Client: An arginine on a helix of this ABM domain-containing protein sits beside a hydrophobic patch and a run of strand residues. What does such a site ask of a 94-residue minibinder?

The target is: MTTTVELTRFRVSSDRADDLLAARPGMIADFRADRAGFLGAKLVRVSPDEWLDIVEWRSSADFAASRAKGANLPGIRAFFDLIDELVSAEEGTLS

The starting binder is: MEGKAKEVQAKAEEIEAIAQEIFGMYIANGPDNPGEKIAEFQNKFFLFDFNVAKVVKYVKKGDDEKAQKHYDKALALYDELKELREEILAEAAQ

This is the structural model for those sequences.
């Protein structure tokens, strides 16, 4: 049994940071409701305008299924709408 | 810029169909490790969808500079995704 970790690094203008944080609960609620295998997420502010989203999935297949759905729900779309740039996206395995 | 938004939305429909094809292959082969090329495809697909959404957003806002920036990124990712699909299919066929 191997937990999959999604790592997404992105930029949001520093003056929109509070908006991003306010949008986070709606995004998480949509993930819990719609994305089988979603275990939880932690949002890390790395610098004034740069963030790292760490999301844990029960399996790589569950993560892939989620990725294939895209931003299909309003809470997910509202969160990503605030992002100015996606810097990187990676998949790993929790050891 | 409206024409470019329509163009990338049509490309998004094509890539979404390809993504379903790739996901189907992944599920058929087992759930725990997609391999490097399928993982790369999934990551670039995510980046592509993000940039398509930004094109549509900034065209609606009349921000042609930002719309063009995201359009250019979307086109580059589209080409990479098409190449990755061919590589994945070639590996599956051996």
């Amino acid at each position: 049994m191997t937990t999959t970790v999604e790592l997404t690094r992105f930029r949001v203008s520093s003056d929109r940071a509070d908006d991003l944080l306010a949008a986070r609960p709606g995004m998480i609620a949509d993930f819990r409701a719609d994305r089988a295998g979603f275990l939880g997420a932690k949002l890390v502010r790395v610098s004034p305008d740069e963030w790292l989203d760490i999301v844990e999935w029960r399996s790589s297949a569950d993560f892939a299924a989620s990725r294939a759905k895209g931003a299909n729900l309003p809470g997910i779309r509202a969160f990503f709408d605030l992002i100015d740039e996606l810097v990187s996206a990676e998949e790993g395995t929790l050891s | 810029m409206e024409g470019k938004a329509k163009e990338v939305q049509a490309k998004a429909e094509e890539i979404e169909a390809i993504a379903q094809e790739i996901f189907g292959m992944y599920i058929a082969n087992g759930p725990d490790n997609p391999g490097e090329k399928i993982a790369e495809f999934q990551n670039k697909f995510f980046l592509f969808d993000f940039n398509v959404a930004k094109v549509v957003k900034y065209v609606k806002k009349g921000d042609d500079e930002k719309a063009q920036k995201h359009y250019d990124k979307a086109l580059a990712l589209y080409d990479e995704l098409k190449e990755l699909r061919e590589e994945i299919l070639a590996e599956a066929a051996q």

Consultant: We can compare each binder mutant with the template, meaning the best design so far. All structures, and all verdicts on whether binding rises, falls or holds, are computed rather than measured.

Client: Does Phe23 to Leu favour binding or disfavour it?

Consultant: Neither, the predictions suggest. From the binder's first helix, Phe23 rests against the target's Ala64 and Ala65. Leucine keeps only Ala64, and the binder's Asn43 loses a hydrogen bond to the backbone of target Ala89. The ring seems dispensable, but the template stays unchanged.

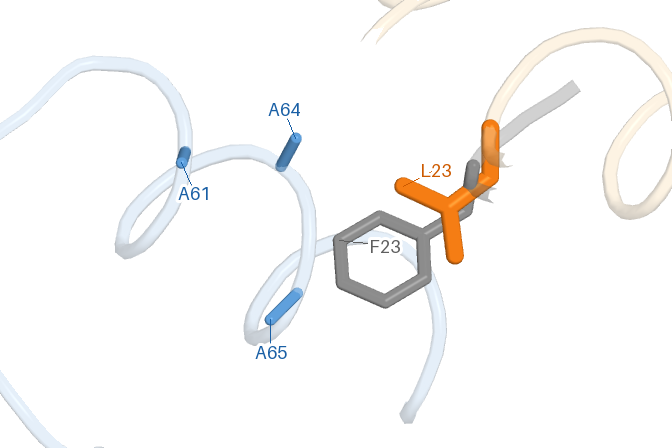
Phe23 to Leu, with the old side chain gray, the new one orange, and the target's Ala61, Ala64 and Ala65 blue. Here and below, any dashes link polar atoms that lie close in one sampled model; the text goes by what most predictions agree on, which may be fewer bonds.

Client: How would you characterise the impact of Phe46 to Gln on the bound state?

Consultant: It is predicted to be destabilised. Phe46, on the binder's second helix, nestles among the target's Thr8, Phe80, Leu86, Ala89 and that arginine, Arg67. The glutamine mutant cannot be placed reliably, so its contacts are unknown. A polar amide probably suits this largely greasy patch poorly, and we keep phenylalanine.

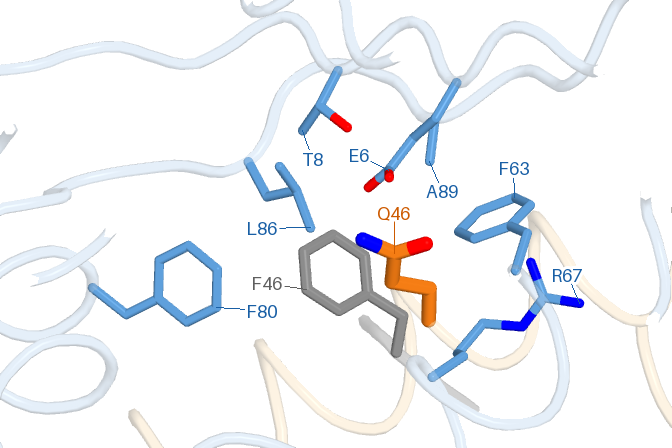
Phe46 to Gln, with target residues including Thr8, Arg67, Phe80 and Leu86.

Client: Is binding lower or higher after Gln20 to Glu and Gly24 to Arg?

Consultant: Neither; predicted binding is essentially the same. These first-helix positions make no lasting contact with the target before or after, so the new charges appear to find no partner. The template stands.

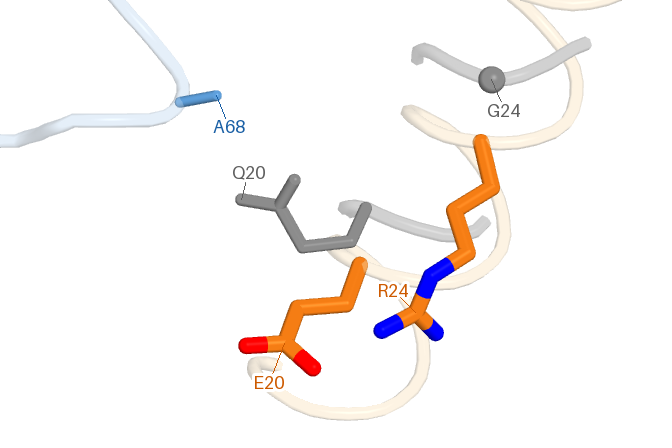
Gln20 to Glu and Gly24 to Arg, with the target's Ala68.

Client: Is binding lost with Asn43 to Asp and Leu47 to Met?

Consultant: No, it is predicted to be preserved. On the second helix, Asn43 hydrogen-bonds to the target's Arg67 and Ala89 backbone. Aspartate trades those bonds for a salt bridge with Arg67, perhaps an even exchange, and still touches Ala89. Methionine lies against target Leu86, as leucine does. Neither mutation is carried forward.

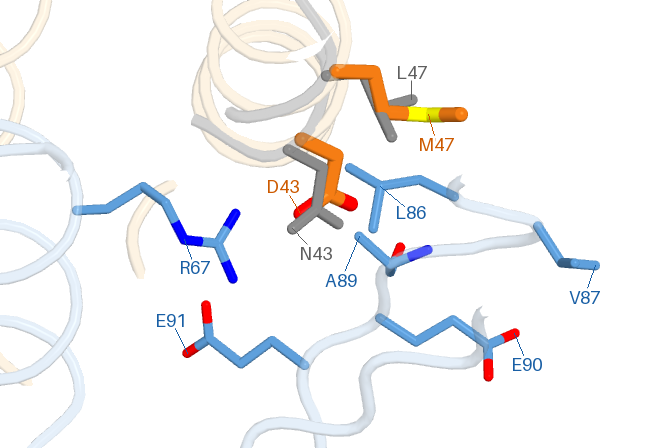
Asn43 to Asp and Leu47 to Met, with target residues including Arg67, Leu86 and Ala89.

Client: Could Asp32 to Arg cost the binder some of its grip?

Consultant: No, the modelled grip stays as before. This loop residue grazes target Ser60 as aspartate, and Ser59 too as arginine. Elsewhere, binder Phe23 gains contact with target Ala68, while binder Pro31 loses its backbone hydrogen bond to target Ala61. We keep the template.

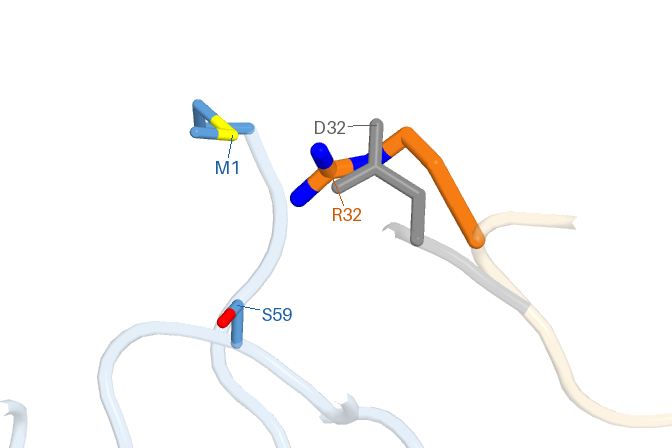
Asp32 to Arg, with the target's Met1 and Ser59.

Client: Tell me whether Pro34 to Ser with Lys57 to Asn binds better or worse than the template.

Consultant: Neither; computed binding looks about equal, so the template remains. In the loop, serine gives up proline's faint contact with the target's Ser60 and Glu91. On the second helix, Lys57 makes a salt bridge with target Asp81 and a hydrogen bond to its backbone, whereas asparagine only brushes it. The hydrogen bonds from binder Pro31 and Asn43 to the target's backbone also go. The contacts don't explain why these losses are tolerated.

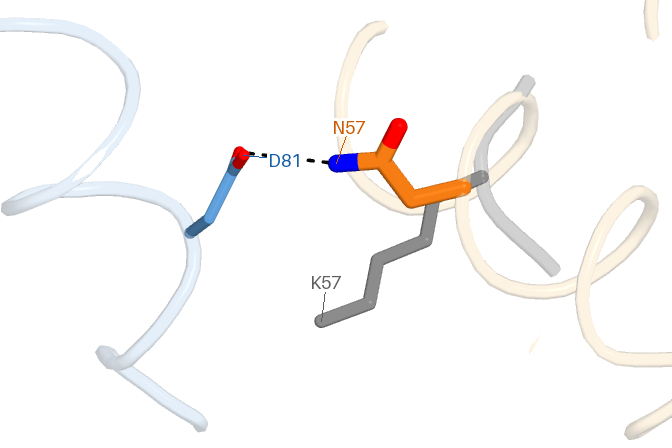
Lys57 to Asn, with the target's Asp81.

Client: Does Glu36 to Lys favour binding or disfavour it?

Consultant: Neither, by the prediction. This second-helix position has no stable target contact with either charge. Binder Lys57 ends up near the like charge of target Arg16, and binder Pro31 loses its backbone bond, without evident cost. The mutation is left out.

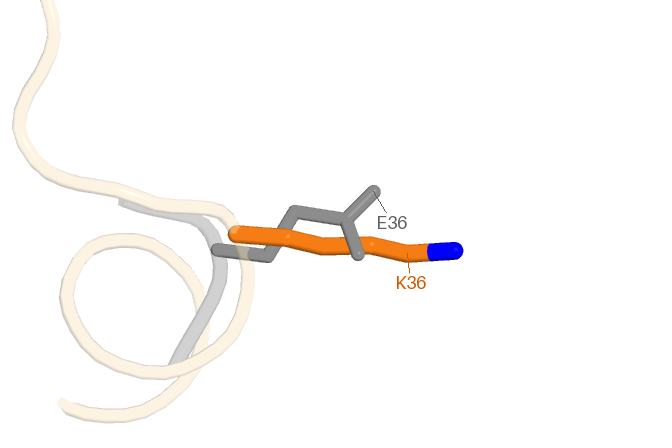
Glu36 to Lys, with no target residue near enough to be drawn.

Client: What do Phe23 to Leu and Tyr26 to Ile together do to the bound state?

Consultant: They are predicted to stabilise it, and this mutant becomes the template. On the first helix, Tyr26 lies against the target's Ser60, Ala61 and Ala64, hydrogen-bonding to Ser60 and the Ala61 backbone. Isoleucine simply touches Ala61. Leu23 keeps both of phenylalanine's alanine contacts, and binder Phe45 now meets target Arg67.

Since Leu23 alone looks neutral, Ile26 probably matters, by itself or in partnership. Smaller aliphatic side chains may fit this alanine-rich target helix well enough to outweigh the lost hydrogen bonds.

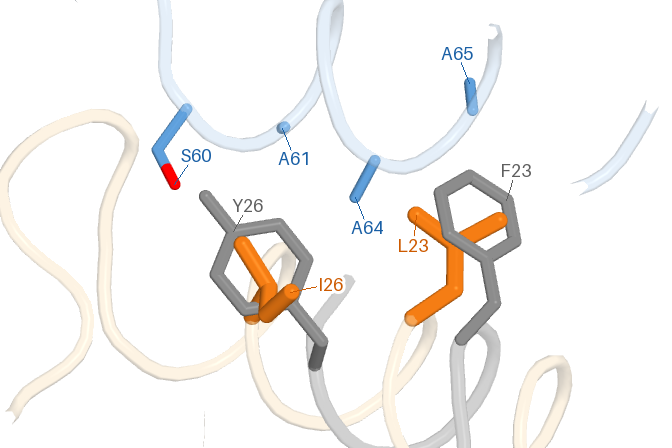
Tyr26 to Ile and Phe23 to Leu, with the target's Ser60, Ala61, Ala64 and Ala65.

Client: Is binding lower or higher after Gln42 to Asn?

Consultant: Higher, as modelled, so Asn42 joins the template. At this second-helix position, a hydrogen bond from the binder's backbone to target Arg67 gives way to contact with target Ala64. The shorter side chain may sit more comfortably against the target helix.

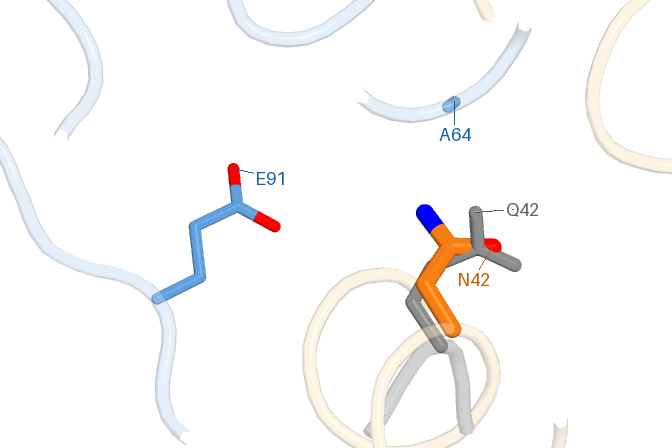
Gln42 to Asn, with the target's Ala64 and Glu91.

Client: Is binding lost with Ile26 to Asn and Phe46 to Val?

Consultant: Yes, predicted binding declines, and both are dropped. Asn26 only skims the target's Ser60, Ala61 and Ala64, where isoleucine sits firmly on Ala61. Val46 keeps target Arg67 and picks up Ala89, but lacks the ring's reach to Thr8, Phe80 and Leu86. Binder Lys57 also loses its salt bridge. Reduced hydrophobic contact is a plausible cause, though the blame cannot be divided between the mutations.

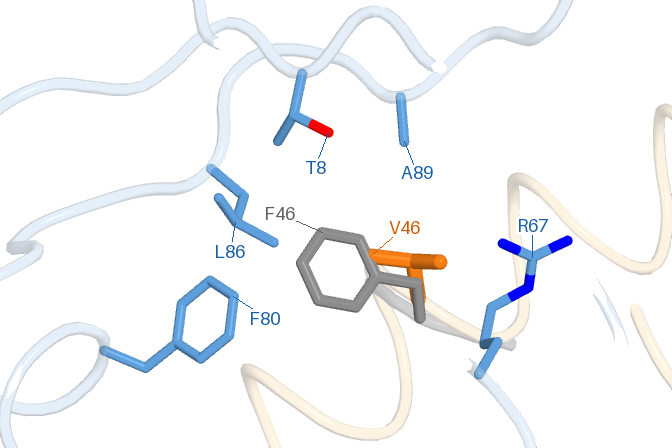
Phe46 to Val, with the target's Thr8, Arg67, Phe80, Leu86 and Ala89.

Client: Could Asp32 to Met and Pro34 to Asn cost the binder some grip?

Consultant: Yes, the grip is expected to loosen. In the current template's loop, Asp32 touches target Met1 and Pro34 touches target Ser60. Neither replacement holds a contact, and a new one between binder Ala39 and target Glu91 apparently fails to compensate. Losing proline may also slacken the loop, but neither mutation is tested alone. The template stands.

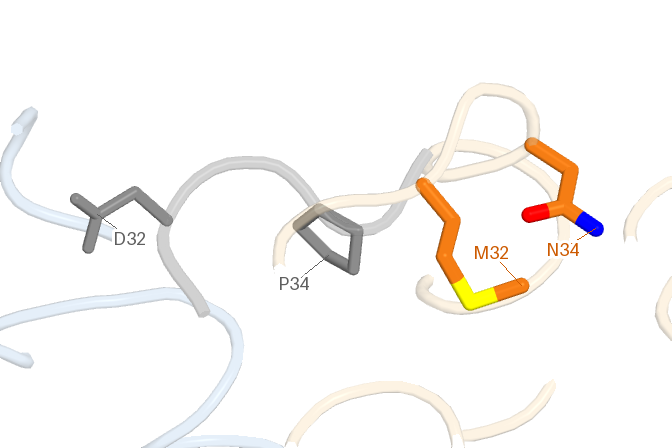
Asp32 to Met and Pro34 to Asn, with the old binder laid onto the new pose and no target residue near enough to be drawn.

Client: Tell me whether Asn43 to Phe leaves binding better or worse.

Consultant: Worse, in the prediction, so asparagine stays. It touches the target's Ala89 and Glu90 and hydrogen-bonds to the Ala89 backbone; phenylalanine merely leans on Ala89. A salt bridge from binder Lys73 to target Glu85 also disappears. Earlier mutants, including the one with Asp43, shed that hydrogen bond harmlessly, so the ring's bulk or lack of polarity is the likelier problem.

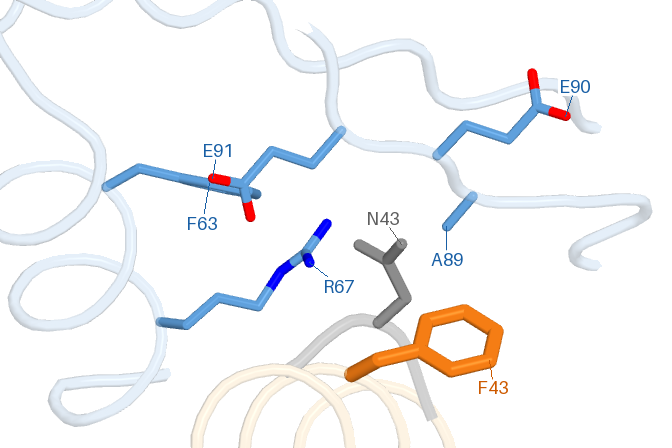
Asn43 to Phe, with target residues including Arg67, Ala89 and Glu90.

Client: Does Phe46 to Tyr favour binding or disfavour it?

Consultant: It is predicted to disfavour it. Tyrosine retains the target's Arg67 and Leu86 but loses Thr8 and Phe80, although the backbone of binder Asn42 gains a bond to Arg67. The added hydroxyl probably needs room and a polar partner that this patch doesn't readily offer. Phenylalanine remains.

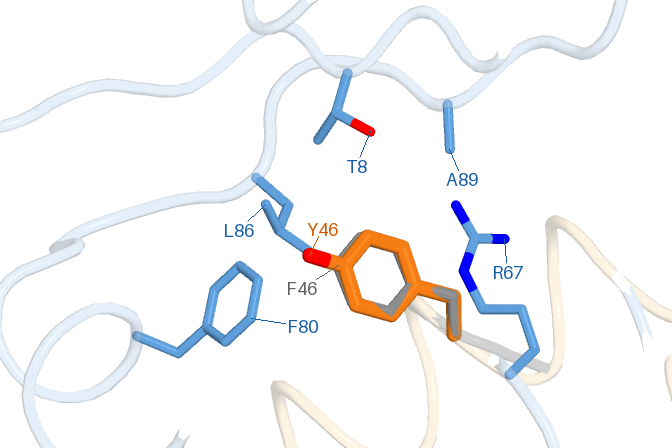
Phe46 to Tyr, with the target's Thr8, Arg67, Phe80, Leu86 and Ala89.

Client: How would you characterise the impact of Phe50 to Ala on the bound state?

Consultant: The modelled complex is destabilised, so we keep Phe50. One helical turn beyond binder Phe46, it covers the target's Ile83, Glu85 and Leu86, while alanine reaches only Leu86. The binder's Lys54 also loses its hydrogen bond to target Asp81, and Lys57 its salt bridge. The ring seems both to bury surface and to steady its neighbours.

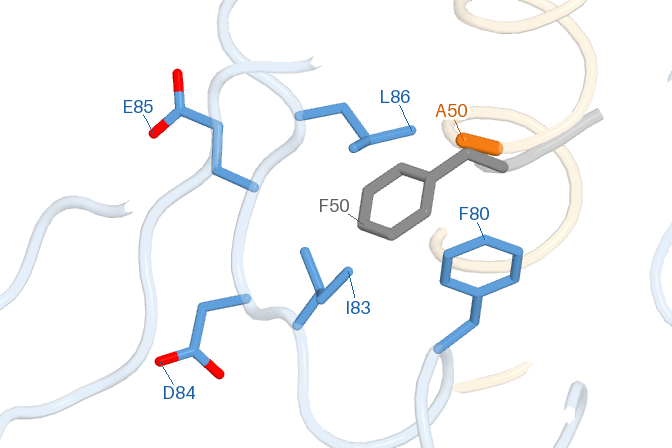
Phe50 to Ala, with target residues including Ile83, Glu85 and Leu86.

Client: Is binding lower or higher after Glu16 to Lys, Gln20 to Leu and Pro31 to Gly?

Consultant: Far higher, as predicted, and all three enter the template. On the first helix, Leu20 settles against target Ala68, which glutamine only grazes, and Lys16 brushes it where glutamate has no lasting contact. In the loop, Gly31 keeps proline's backbone bond with target Ala61 and adds one with Ser60. Binder Leu23 also gains Ala61, and binder Ile26 gains Ser60.

Glycine offers flexibility and a backbone NH that proline lacks, while leucine extends the hydrophobic face. Either could help, but no single mutation can take the credit.

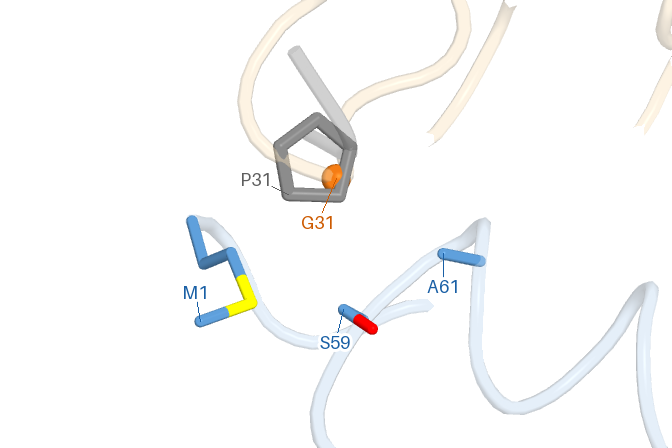
Pro31 to Gly, with the target's Met1, Ser59 and Ala61.

Client: Is binding lost with Ala39 to Ile and Leu47 to Met?

Consultant: No, a gain is predicted, and both are kept. On the second helix, Ile39 presses against target Glu91, which alanine hardly reaches, while Met47 preserves the contact with target Leu86. The binder's Asp32 and Pro34 gain contacts around target Ser59 and Ser60, though its Ile26 leaves Ser60. The contacts point towards isoleucine's extra reach, but neither mutation is isolated.

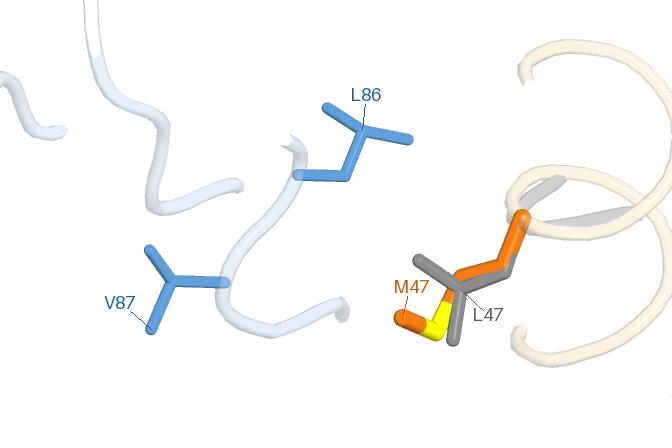
Leu47 to Met, with the target's Leu86 and Val87.

Client: Which design comes out best overall?

Consultant: That last mutant, which is predicted to bind far better than the start, with a confidently modelled interface. It carries Lys16, Leu20, Leu23, Ile26, Gly31, Ile39, Asn42 and Met47.

Its sequence is: MEGKAKEVQAKAEEIKAIALEILGMIIANGGDNPGEKIIEFNNKFFMFDFNVAKVVKYVKKGDDEKAQKHYDKALALYDELKELREEILAEAAQ

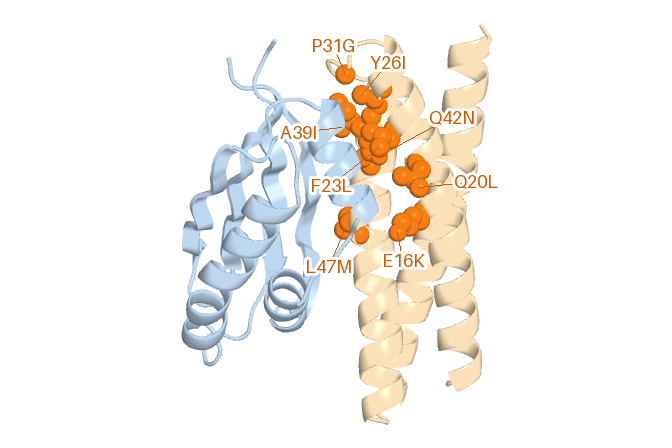
The whole final complex, target pale blue and binder pale orange, with side chains that differ from the start as orange spheres.

Client: So what does this target want from a binder?

Consultant: The predictions favour phenylalanines at binder positions 46 and 50, covering the target's Arg67, Phe80, Ile83 and Leu86. They favour aliphatic side chains at binder positions 20, 23 and 26 against the target's helical alanines, a loop whose Gly31 pairs with the target's backbone, and Ile39 and Met47 against its strands, though these gains come in combinations. Small polar residues suit binder positions 42 and 43. The binder's Lys54 and Lys57 engage target Asp81, but Lys57 appears replaceable.

Within the binder, avoid glutamine or even tyrosine at 46, alanine at 50, a bulky ring at 43, and stripping the loop contacts at 32 and 34 together. Changing charges that never reach the target brings no predicted benefit.